# Engineering an antibody Fv against a Deinococcus DinB-like protein

A lysine projects from a helix of the target, a DinB-like domain-containing protein from Deinococcus. It offers a binder both a positive charge and a long hydrocarbon stem, next to a loop rich in valine and proline. The structures described here are computed, and each outcome reflects a prediction about the interface, not a measurement of affinity.

Target sequence: MTPRISELCALLQEANFDPWESVSSVLHLTGPRAERLKAHILETKQNDWKLIGSVVQVPLPPADLASMLEYELQVLRNLEDSSLDLPLQYCDREMTVAGMIRLSARHSVWHAGQMALKHLD

Starting Fv: VH: QVQLVQSGAEVKKPGASVKVSCKASGYTFTYYYLNWVRQATGQGLEWMGGMNPKTGKTGYAQKFQGRVTMTTNTAISTAYMELSSLRSEDTAVYYCVRGYLYGPGSSSSNNSSPWGQGTLVTVSS VL: QSVLTQPPSASGTPGQRVTISCSGSSSNIGAYYVSWYQQLPGTAPKLLIYSDDDRPSGVPDRFSGSKSGTSASLAIGGLQSEDEADYYCAAADGNEDKSVVFGGGTRLTVL

This is the structural model for those sequences.
Amino acid sequence: MTPRISELCALLQEANFDPWESVSSVLHLTGPRAERLKAHILETKQNDWKLIGSVVQVPLPPADLASMLEYELQVLRNLEDSSLDLPLQYCDREMTVAGMIRLSARHSVWHAGQMALKHLD
Amino acid sequence: QVQLVQSGAEVKKPGASVKVSCKASGYTFTYYYLNWVRQATGQGLEWMGGMNPKTGKTGYAQKFQGRVTMTTNTAISTAYMELSSLRSEDTAVYYCVRGYLYGPGSSSSNNSSPWGQGTLVTVSS
Amino acid sequence: QSVLTQPPSASGTPGQRVTISCSGSSSNIGAYYVSWYQQLPGTAPKLLIYSDDDRPSGVPDRFSGSKSGTSASLAIGGLQSEDEADYYCAAADGNEDKSVVFGGGTRLTVL
Repeated sequence: MTPRISELCALLQEANFDPWESVSSVLHLTGPRAERLKAHILETKQNDWKLIGSVVQVPLPPADLASMLEYELQVLRNLEDSSLDLPLQYCDREMTVAGMIRLSARHSVWHAGQMALKHLD
Repeated sequence: QVQLVQSGAEVKKPGASVKVSCKASGYTFTYYYLNWVRQATGQGLEWMGGMNPKTGKTGYAQKFQGRVTMTTNTAISTAYMELSSLRSEDTAVYYCVRGYLYGPGSSSSNNSSPWGQGTLVTVSS
Repeated sequence: QSVLTQPPSASGTPGQRVTISCSGSSSNIGAYYVSWYQQLPGTAPKLLIYSDDDRPSGVPDRFSGSKSGTSASLAIGGLQSEDEADYYCAAADGNEDKSVVFGGGTRLTVL
């Protein structure tokens, strides 16, 4: 595993599984808002990895969020370093596979924060 | 704009080797994987292998492992596929194909993964 | 012979919708995205569909792809005489390290 893959894996491990402020730290939350946000995180990650899958050979992403968090790390650990620089078209802008992974992580943590927010004033 | 131009048709005897070239233009050669696919007359498509021109790493179909070698000369944006120990069943059109066969290879506005024009290799005794 | 199974032929009349099936397994279509290729007579194949259901730029929207389990389907709506061609499905296969497998091809005739 190259230094670039290892560093990106560490980022993704923290975003997905850290005990604090990660996606997994809010998976237990329930209710209509929490379920809507979990579904949005899952759908966005599925679309992100579908876009990555158009330029890199990857298995199909899973259908549930808990499995999706594990899938991302398993796939990333097995990527070739050169795959990280492959160009993608995202929202009419060009970015790299590495950039897409970083964006997916930031997006999911942003929504995990929304899920953790209480209606306490 | 994007072009893959292959070397001309070849006639070979059983036991010989053939080396087909594929010259790329209109894009940065090292940014895309390159595949080789063959098609016997009246038959379907068969993946032979692929390579990453940036790293030189190759992946060959098990059927061809030990008989096929894929190389590049990046200075002239050219890929090569060499098939040894030729048999009559190796008679086919051989194609080079830019990118991954499961997608267009680039996020740009390219409308397809380009294929070379094909190279007929005839193996006759 | 081919890892992915397609009907050897299909036919339709101009303006009709036709579908071409592609049957595989959990190691290929069930685990990886499917692509479709069109091969007009005497020409190299051309990518028609990727990532199961996406079209490259320049491919008309009357071509569509779908997948259910280990089977994929190509649909061609508003059939035209220029659609007469051979059609191939393709996918990666997890049983063959980084291999690509093709269907046997379907010859579409426009009547």

The prefixes H: and L: mark the binder's heavy and light chains, and unprefixed residues belong to the target. Numbering is sequential along each chain.

In the starting model, L:Asp53 and L:Asp54 form salt bridges with the lysine, Lys50. CDR-L1 and H:Tyr102 lie along the stretch from Val55 to Leu60, while polar side chains reach Glu80, Ser82 and Asp85. Each variant is made from, and compared with, the best design so far, called the parent.

## L:Tyr32Trp

L:Tyr32Trp is expected to reduce affinity sharply. This CDR-L1 tyrosine rests against Gln57, Val58 and Pro59. With tryptophan there, the complex cannot be modelled reliably, so contacts offer no explanation. The starting design remains the parent.

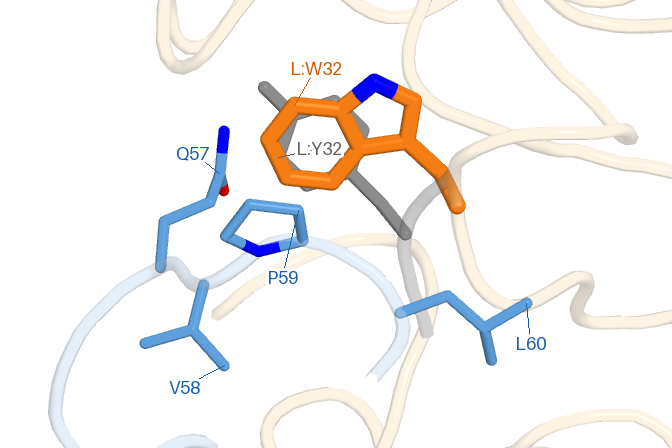
L:Tyr32Trp beside Gln57, Val58, Pro59 and Leu60, with the old side chain gray, the new one orange and target residues blue. In every panel, a dashed line is a polar contact in that particular model; some don't hold up in repeat predictions, and the text doesn't count them.

## H:Gly103Tyr + H:Gly105Val + L:Tyr50Gln + L:Ala92Gln

The predicted effect of these substitutions is strongly negative. In the parent, both CDR-H3 glycines graze the helix near Ser54, framework residue L:Tyr50 lies against Ser54, and L:Ala92 of CDR-L3 meets Gln57. The variant has no dependable binding geometry. Replacing glycines may crowd or stiffen the loop, but no single change can be blamed, and none is kept.

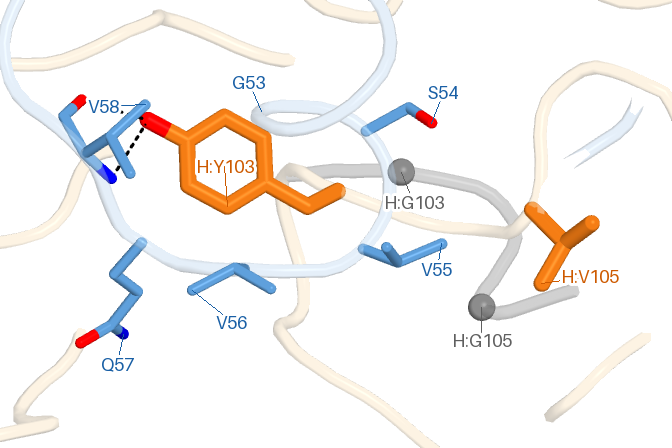
H:Gly103Tyr + H:Gly105Val with the target segment from Gly53 to Val58.

## H:Asn52Glu

H:Asn52Glu is expected to enhance affinity. This CDR-H2 position keeps its hydrogen bond to Ser82, and the longer side chain now rests against Glu80, although both are negatively charged. Elsewhere, H:Tyr32 gains contact with Leu86, and H:Tyr100 with Val56. The added packing may outweigh the repulsion. This variant becomes the parent.

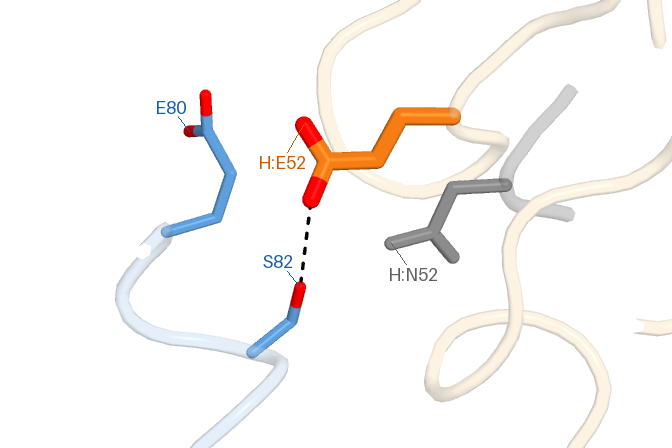
H:Asn52Glu with Glu80 and Ser82.

## L:Tyr32Trp

On the new parent, L:Tyr32Trp leaves predicted affinity essentially unchanged. Tryptophan covers Gln57, Val58 and Pro59 just as tyrosine does, and is not adopted. The ring evidently can fit, which suggests that its earlier penalty depended on the rest of the design.

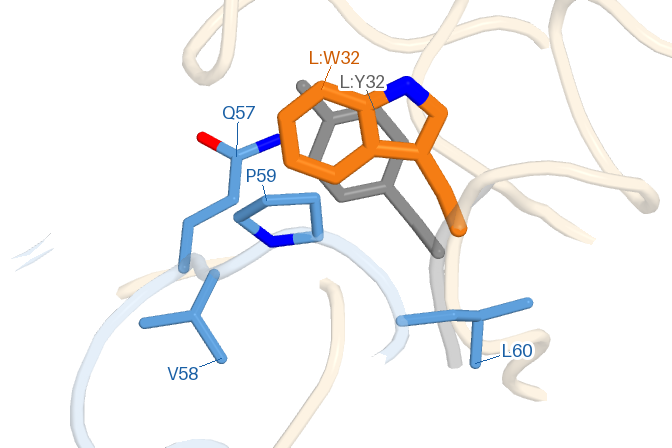
L:Tyr32Trp beside the loop from Gln57 to Leu60.

## H:Tyr33His

The predicted effect of H:Tyr33His is neutral. This CDR-H1 tyrosine hydrogen-bonds to Glu80 in the starting model but has no persistent partner in the current parent. Histidine restores the bond, perhaps gaining little because it replaces bonds to water. The parent is retained.

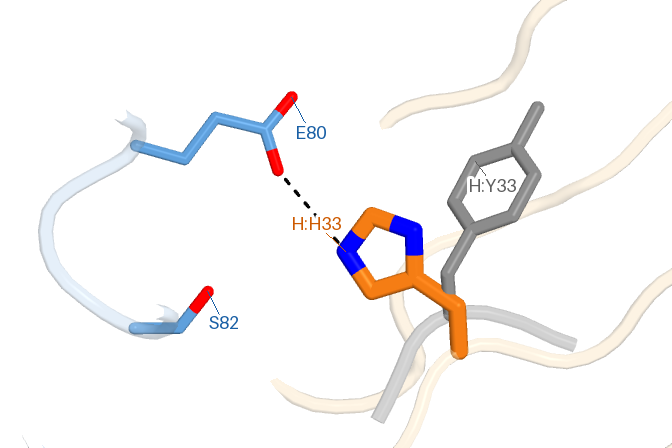
H:Tyr33His with Glu80 and Ser82.

## L:Ser51Thr

L:Ser51Thr has a positive predicted effect. Serine in CDR-L2 sits against Lys50; threonine keeps that contact and also reaches Ser54. Its extra methyl group plausibly improves the fit against the helix. Elsewhere, H:Ser107 gains a hydrogen bond to the Gln89 backbone and L:Lys98 loses its salt bridge with Glu80, so the benefit may not be wholly local. The substitution is carried forward.

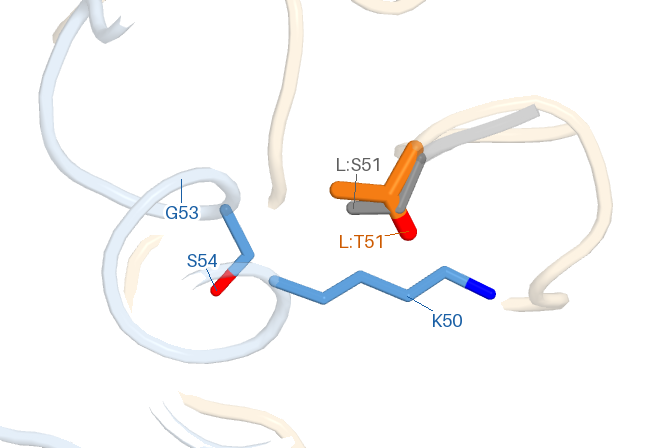
L:Ser51Thr beside Lys50, Gly53 and Ser54.

## H:Gly105Pro + L:Tyr32Phe + L:Asp54Pro + L:Lys98Ile

This combination is expected to reduce affinity greatly, and yields no trustworthy model. In the parent, H:Gly105 skims Ser54, Val55 and Pro87, L:Tyr32 covers Gln57 to Pro59, L:Asp54 pairs with Lys50, and L:Lys98 makes a backbone hydrogen bond with Gln57. Proline cannot keep the salt bridge, and either proline could distort its loop, though the causes cannot be separated. The parent stands.

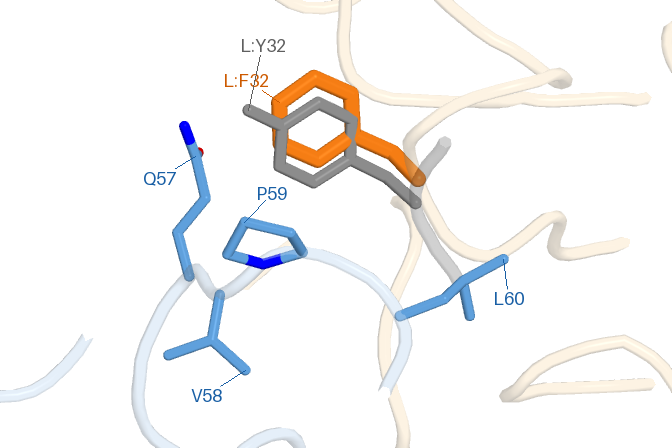
L:Tyr32Phe with Gln57, Val58, Pro59 and Leu60.

## H:Tyr33His + L:Tyr32Trp + L:Asp53Asn + L:Gly94Asn

Together, these substitutions are expected to enhance affinity. H:His33 touches and hydrogen-bonds to Glu80, while L:Trp32 preserves the loop packing. L:Asn53 holds Lys50 through a hydrogen bond in place of a salt bridge, and neither L:Gly94 nor L:Asn94 steadily engages the target. The H:Lys57 salt bridge with Glu80 disappears, as do the contacts of H:Ser107 with Gln89 and L:Ala92 with Gln57.

The first two substitutions were each neutral on the preceding parent, and the contacts do not reveal the source of the gain. The whole set passes into the new parent.

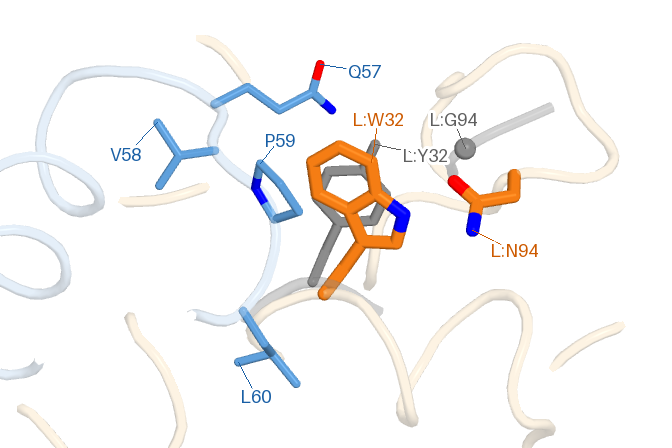
L:Tyr32Trp + L:Gly94Asn with the loop from Gln57 to Leu60.

## H:Tyr32Trp + H:Tyr102Met + L:Tyr50Ser + L:Asp52Pro

Here the predicted effect is large and negative. The parent's H:Tyr32 lies against Leu86 and its L:Tyr50 against Ser54, while L:Asp52 brushes Leu60. H:Tyr102 spans Ser54 to Gln57 and hydrogen-bonds to the backbone there. Lost aromatic packing or a proline in CDR-L2 could be responsible, but the variant's placement is too uncertain to tell. It is discarded.

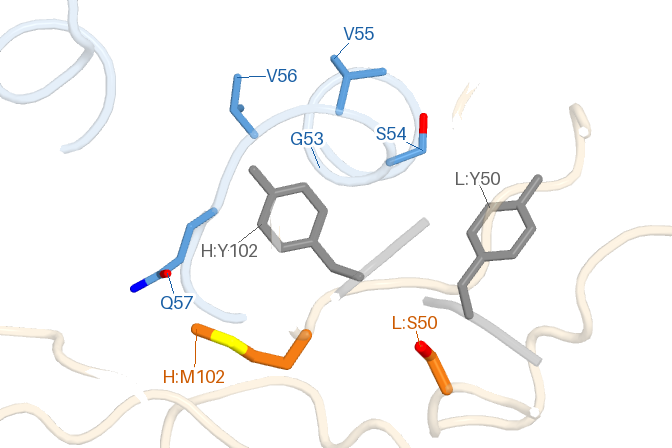
H:Tyr102Met + L:Tyr50Ser with the segment from Gly53 to Gln57.

## H:Tyr31Arg + H:Tyr102Gln + L:Glu96Asn

The predicted effect of this set is positive. In CDR-H1, H:Arg31 rests on Pro87, whereas the tyrosine met Asp85 and Leu86. H:Gln102 gives up its predecessor's extensive contacts, and L:Asn96, like the glutamate before it, has no steady partner. H:Glu52 also stops packing against Glu80.

Meanwhile, H:Tyr100 spreads onto Ser54 and Val55, and H:Pro104 settles against Ser54. CDR-H3 appears to cover much the same patch with different residues, although no substitution can be credited alone. This variant becomes the parent.

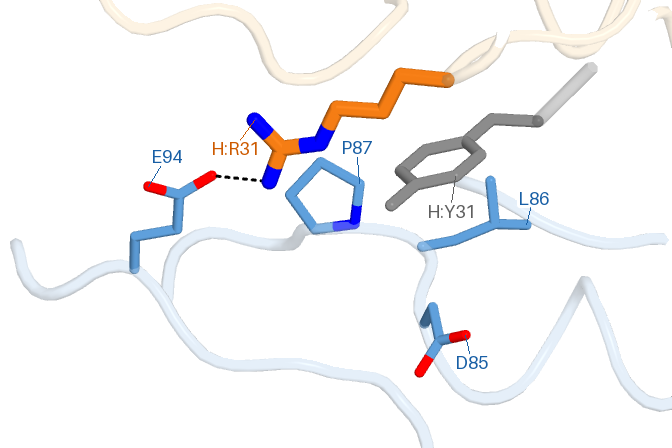
H:Tyr31Arg with Asp85, Leu86, Pro87 and Glu94.

## H:Pro104Arg

H:Pro104Arg is expected to reduce affinity severely. Proline presses against Ser54, whereas arginine only grazes Gln57. Although H:Lys57 gains packing with Glu80, H:Tyr100 loses its hold on Val55, Val56 and Gln57. The rigid proline ring probably shapes CDR-H3 so that this tyrosine can lie on the target. Proline stays.

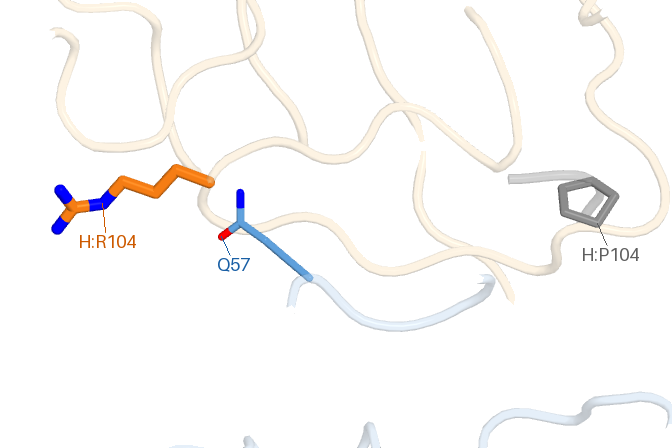
H:Pro104Arg near Gln57, with the parent superimposed on the variant's pose.

## L:Ile29Met

With L:Ile29Met, predicted affinity is about the same. Either side chain makes only glancing contact with Leu60 from CDR-L1. A new backbone hydrogen bond between H:Gly105 and Ser54 brings no evident advantage, and the parent is kept.

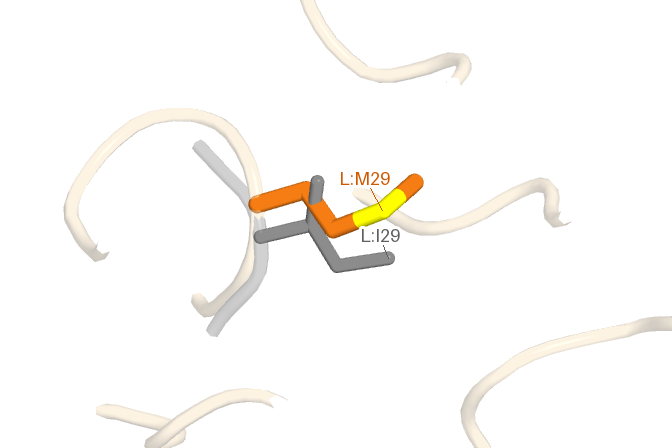
L:Ile29Met, with no target residue near enough to be drawn.

## H:Tyr32Gln + H:Gly103Glu + H:Ser106Val

These substitutions have a strongly negative predicted effect. The first two positions touch the target only lightly, before and after, but H:Val106 loses the serine's contact with Pro87. H:Arg31 also leaves Pro87, and H:Tyr100 leaves Ser54. H:Glu52 regains packing with Glu80, and H:Lys54 pairs with Asp85 while approaching the like-charged Arg4. Lost packing around Pro87 and Ser54 may account for the decline. The set is dropped.

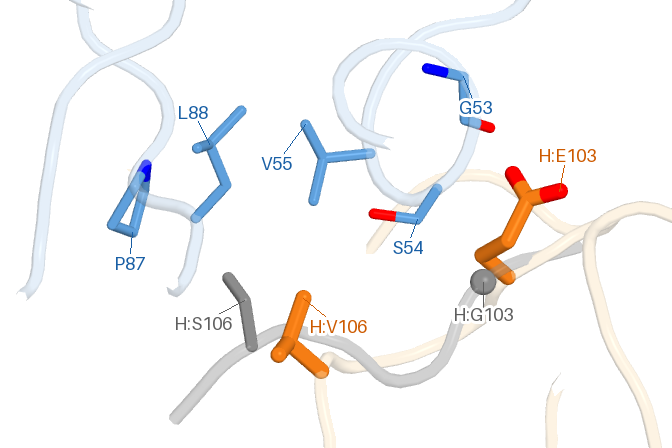
H:Ser106Val + H:Gly103Glu with Gly53, Ser54, Val55, Pro87 and Leu88.

## H:Ser106Glu

H:Ser106Glu is expected to leave affinity much as it is. Glutamate maintains the contact with Pro87 while coming close to the like-charged Glu94. This CDR-H3 position seems to tolerate a longer polar side chain without profiting from it, and serine is retained.

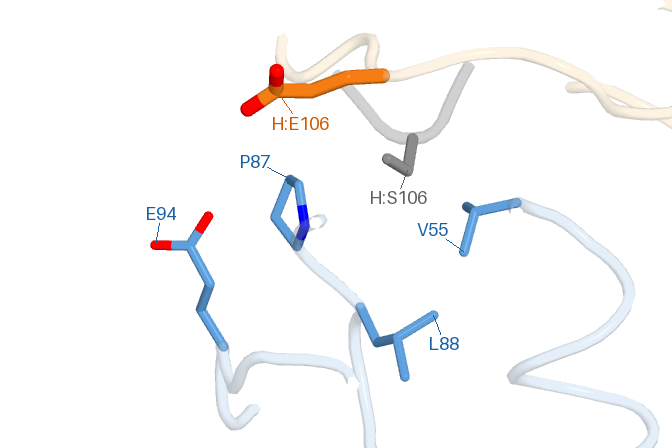
H:Ser106Glu with Val55, Pro87, Leu88 and Glu94.

## H:Tyr100Arg

H:Tyr100Arg is expected to reduce affinity. The CDR-H3 tyrosine lies across Ser54 to Gln57, whereas arginine merely brushes Val55 to Gln57. H:Tyr32 gains contact with Pro87, but L:Tyr33 loses Pro61. A flexible, charged side chain probably covers this valine-rich patch less well than a flat ring. The parent is unchanged.

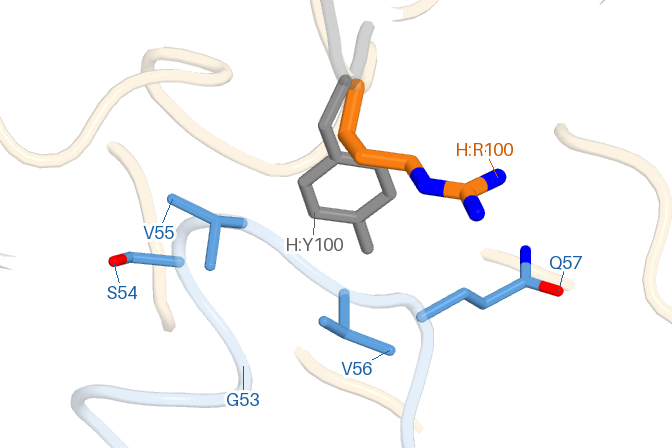
H:Tyr100Arg with the segment from Gly53 to Gln57.

## The resulting design

The best design is the variant produced by H:Tyr31Arg + H:Tyr102Gln + L:Glu96Asn, which also inherits H:Tyr33His + H:Asn52Glu + L:Tyr32Trp + L:Ser51Thr + L:Asp53Asn + L:Gly94Asn. Its interface is modelled with confidence, and its predicted affinity is far better than that of the starting Fv.

Final Fv: VH: QVQLVQSGAEVKKPGASVKVSCKASGYTFTRYHLNWVRQATGQGLEWMGGMEPKTGKTGYAQKFQGRVTMTTNTAISTAYMELSSLRSEDTAVYYCVRGYLQGPGSSSSNNSSPWGQGTLVTVSS VL: QSVLTQPPSASGTPGQRVTISCSGSSSNIGAWYVSWYQQLPGTAPKLLIYTDNDRPSGVPDRFSGSKSGTSASLAIGGLQSEDEADYYCAAADNNNDKSVVFGGGTRLTVL

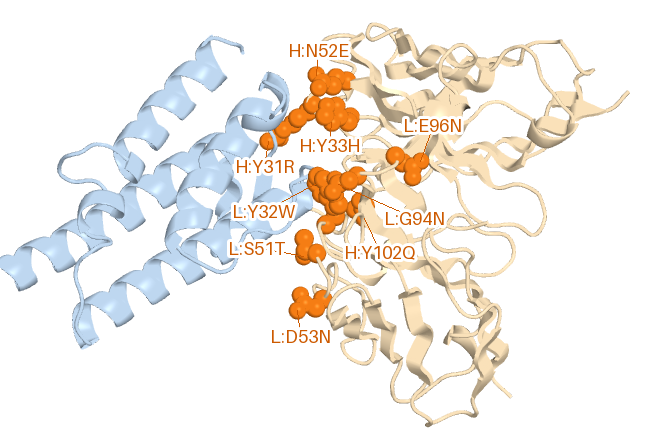
The final complex, with the target pale blue, the binder pale orange and side chains that differ from the start as orange spheres.

## What this target wants from a binder

Around Lys50, the predictions favor polar partners combined with close packing. L:Asp54 supplies the opposite charge, L:Asn53 a hydrogen bond, and L:Tyr33 and L:Thr51 the packing, with threonine preferred to serine.

From Ser54 to Pro61, they favor aromatic cover from H:Tyr100, L:Tyr33, L:Tyr50 and L:Trp32, although tryptophan's suitability depends on its background. L:Ala31 and L:Lys98 add backbone hydrogen bonds with Leu60 and Gln57, and H:Pro104 appears to hold CDR-H3 in shape.

On the neighboring surface, the models prefer glutamate to asparagine at H:52, where it hydrogen-bonds to Ser82, while the positive H:Lys57 pairs with Glu80. H:Arg31 and a polar side chain at H:106 rest against Pro87.

The predictions argue most directly against arginine in place of H:Tyr100 or H:Pro104. They also disfavor combinations that replace CDR-H3 glycines, remove the L:Tyr50 ring or put proline into CDR-L2, though none of those changes is examined alone.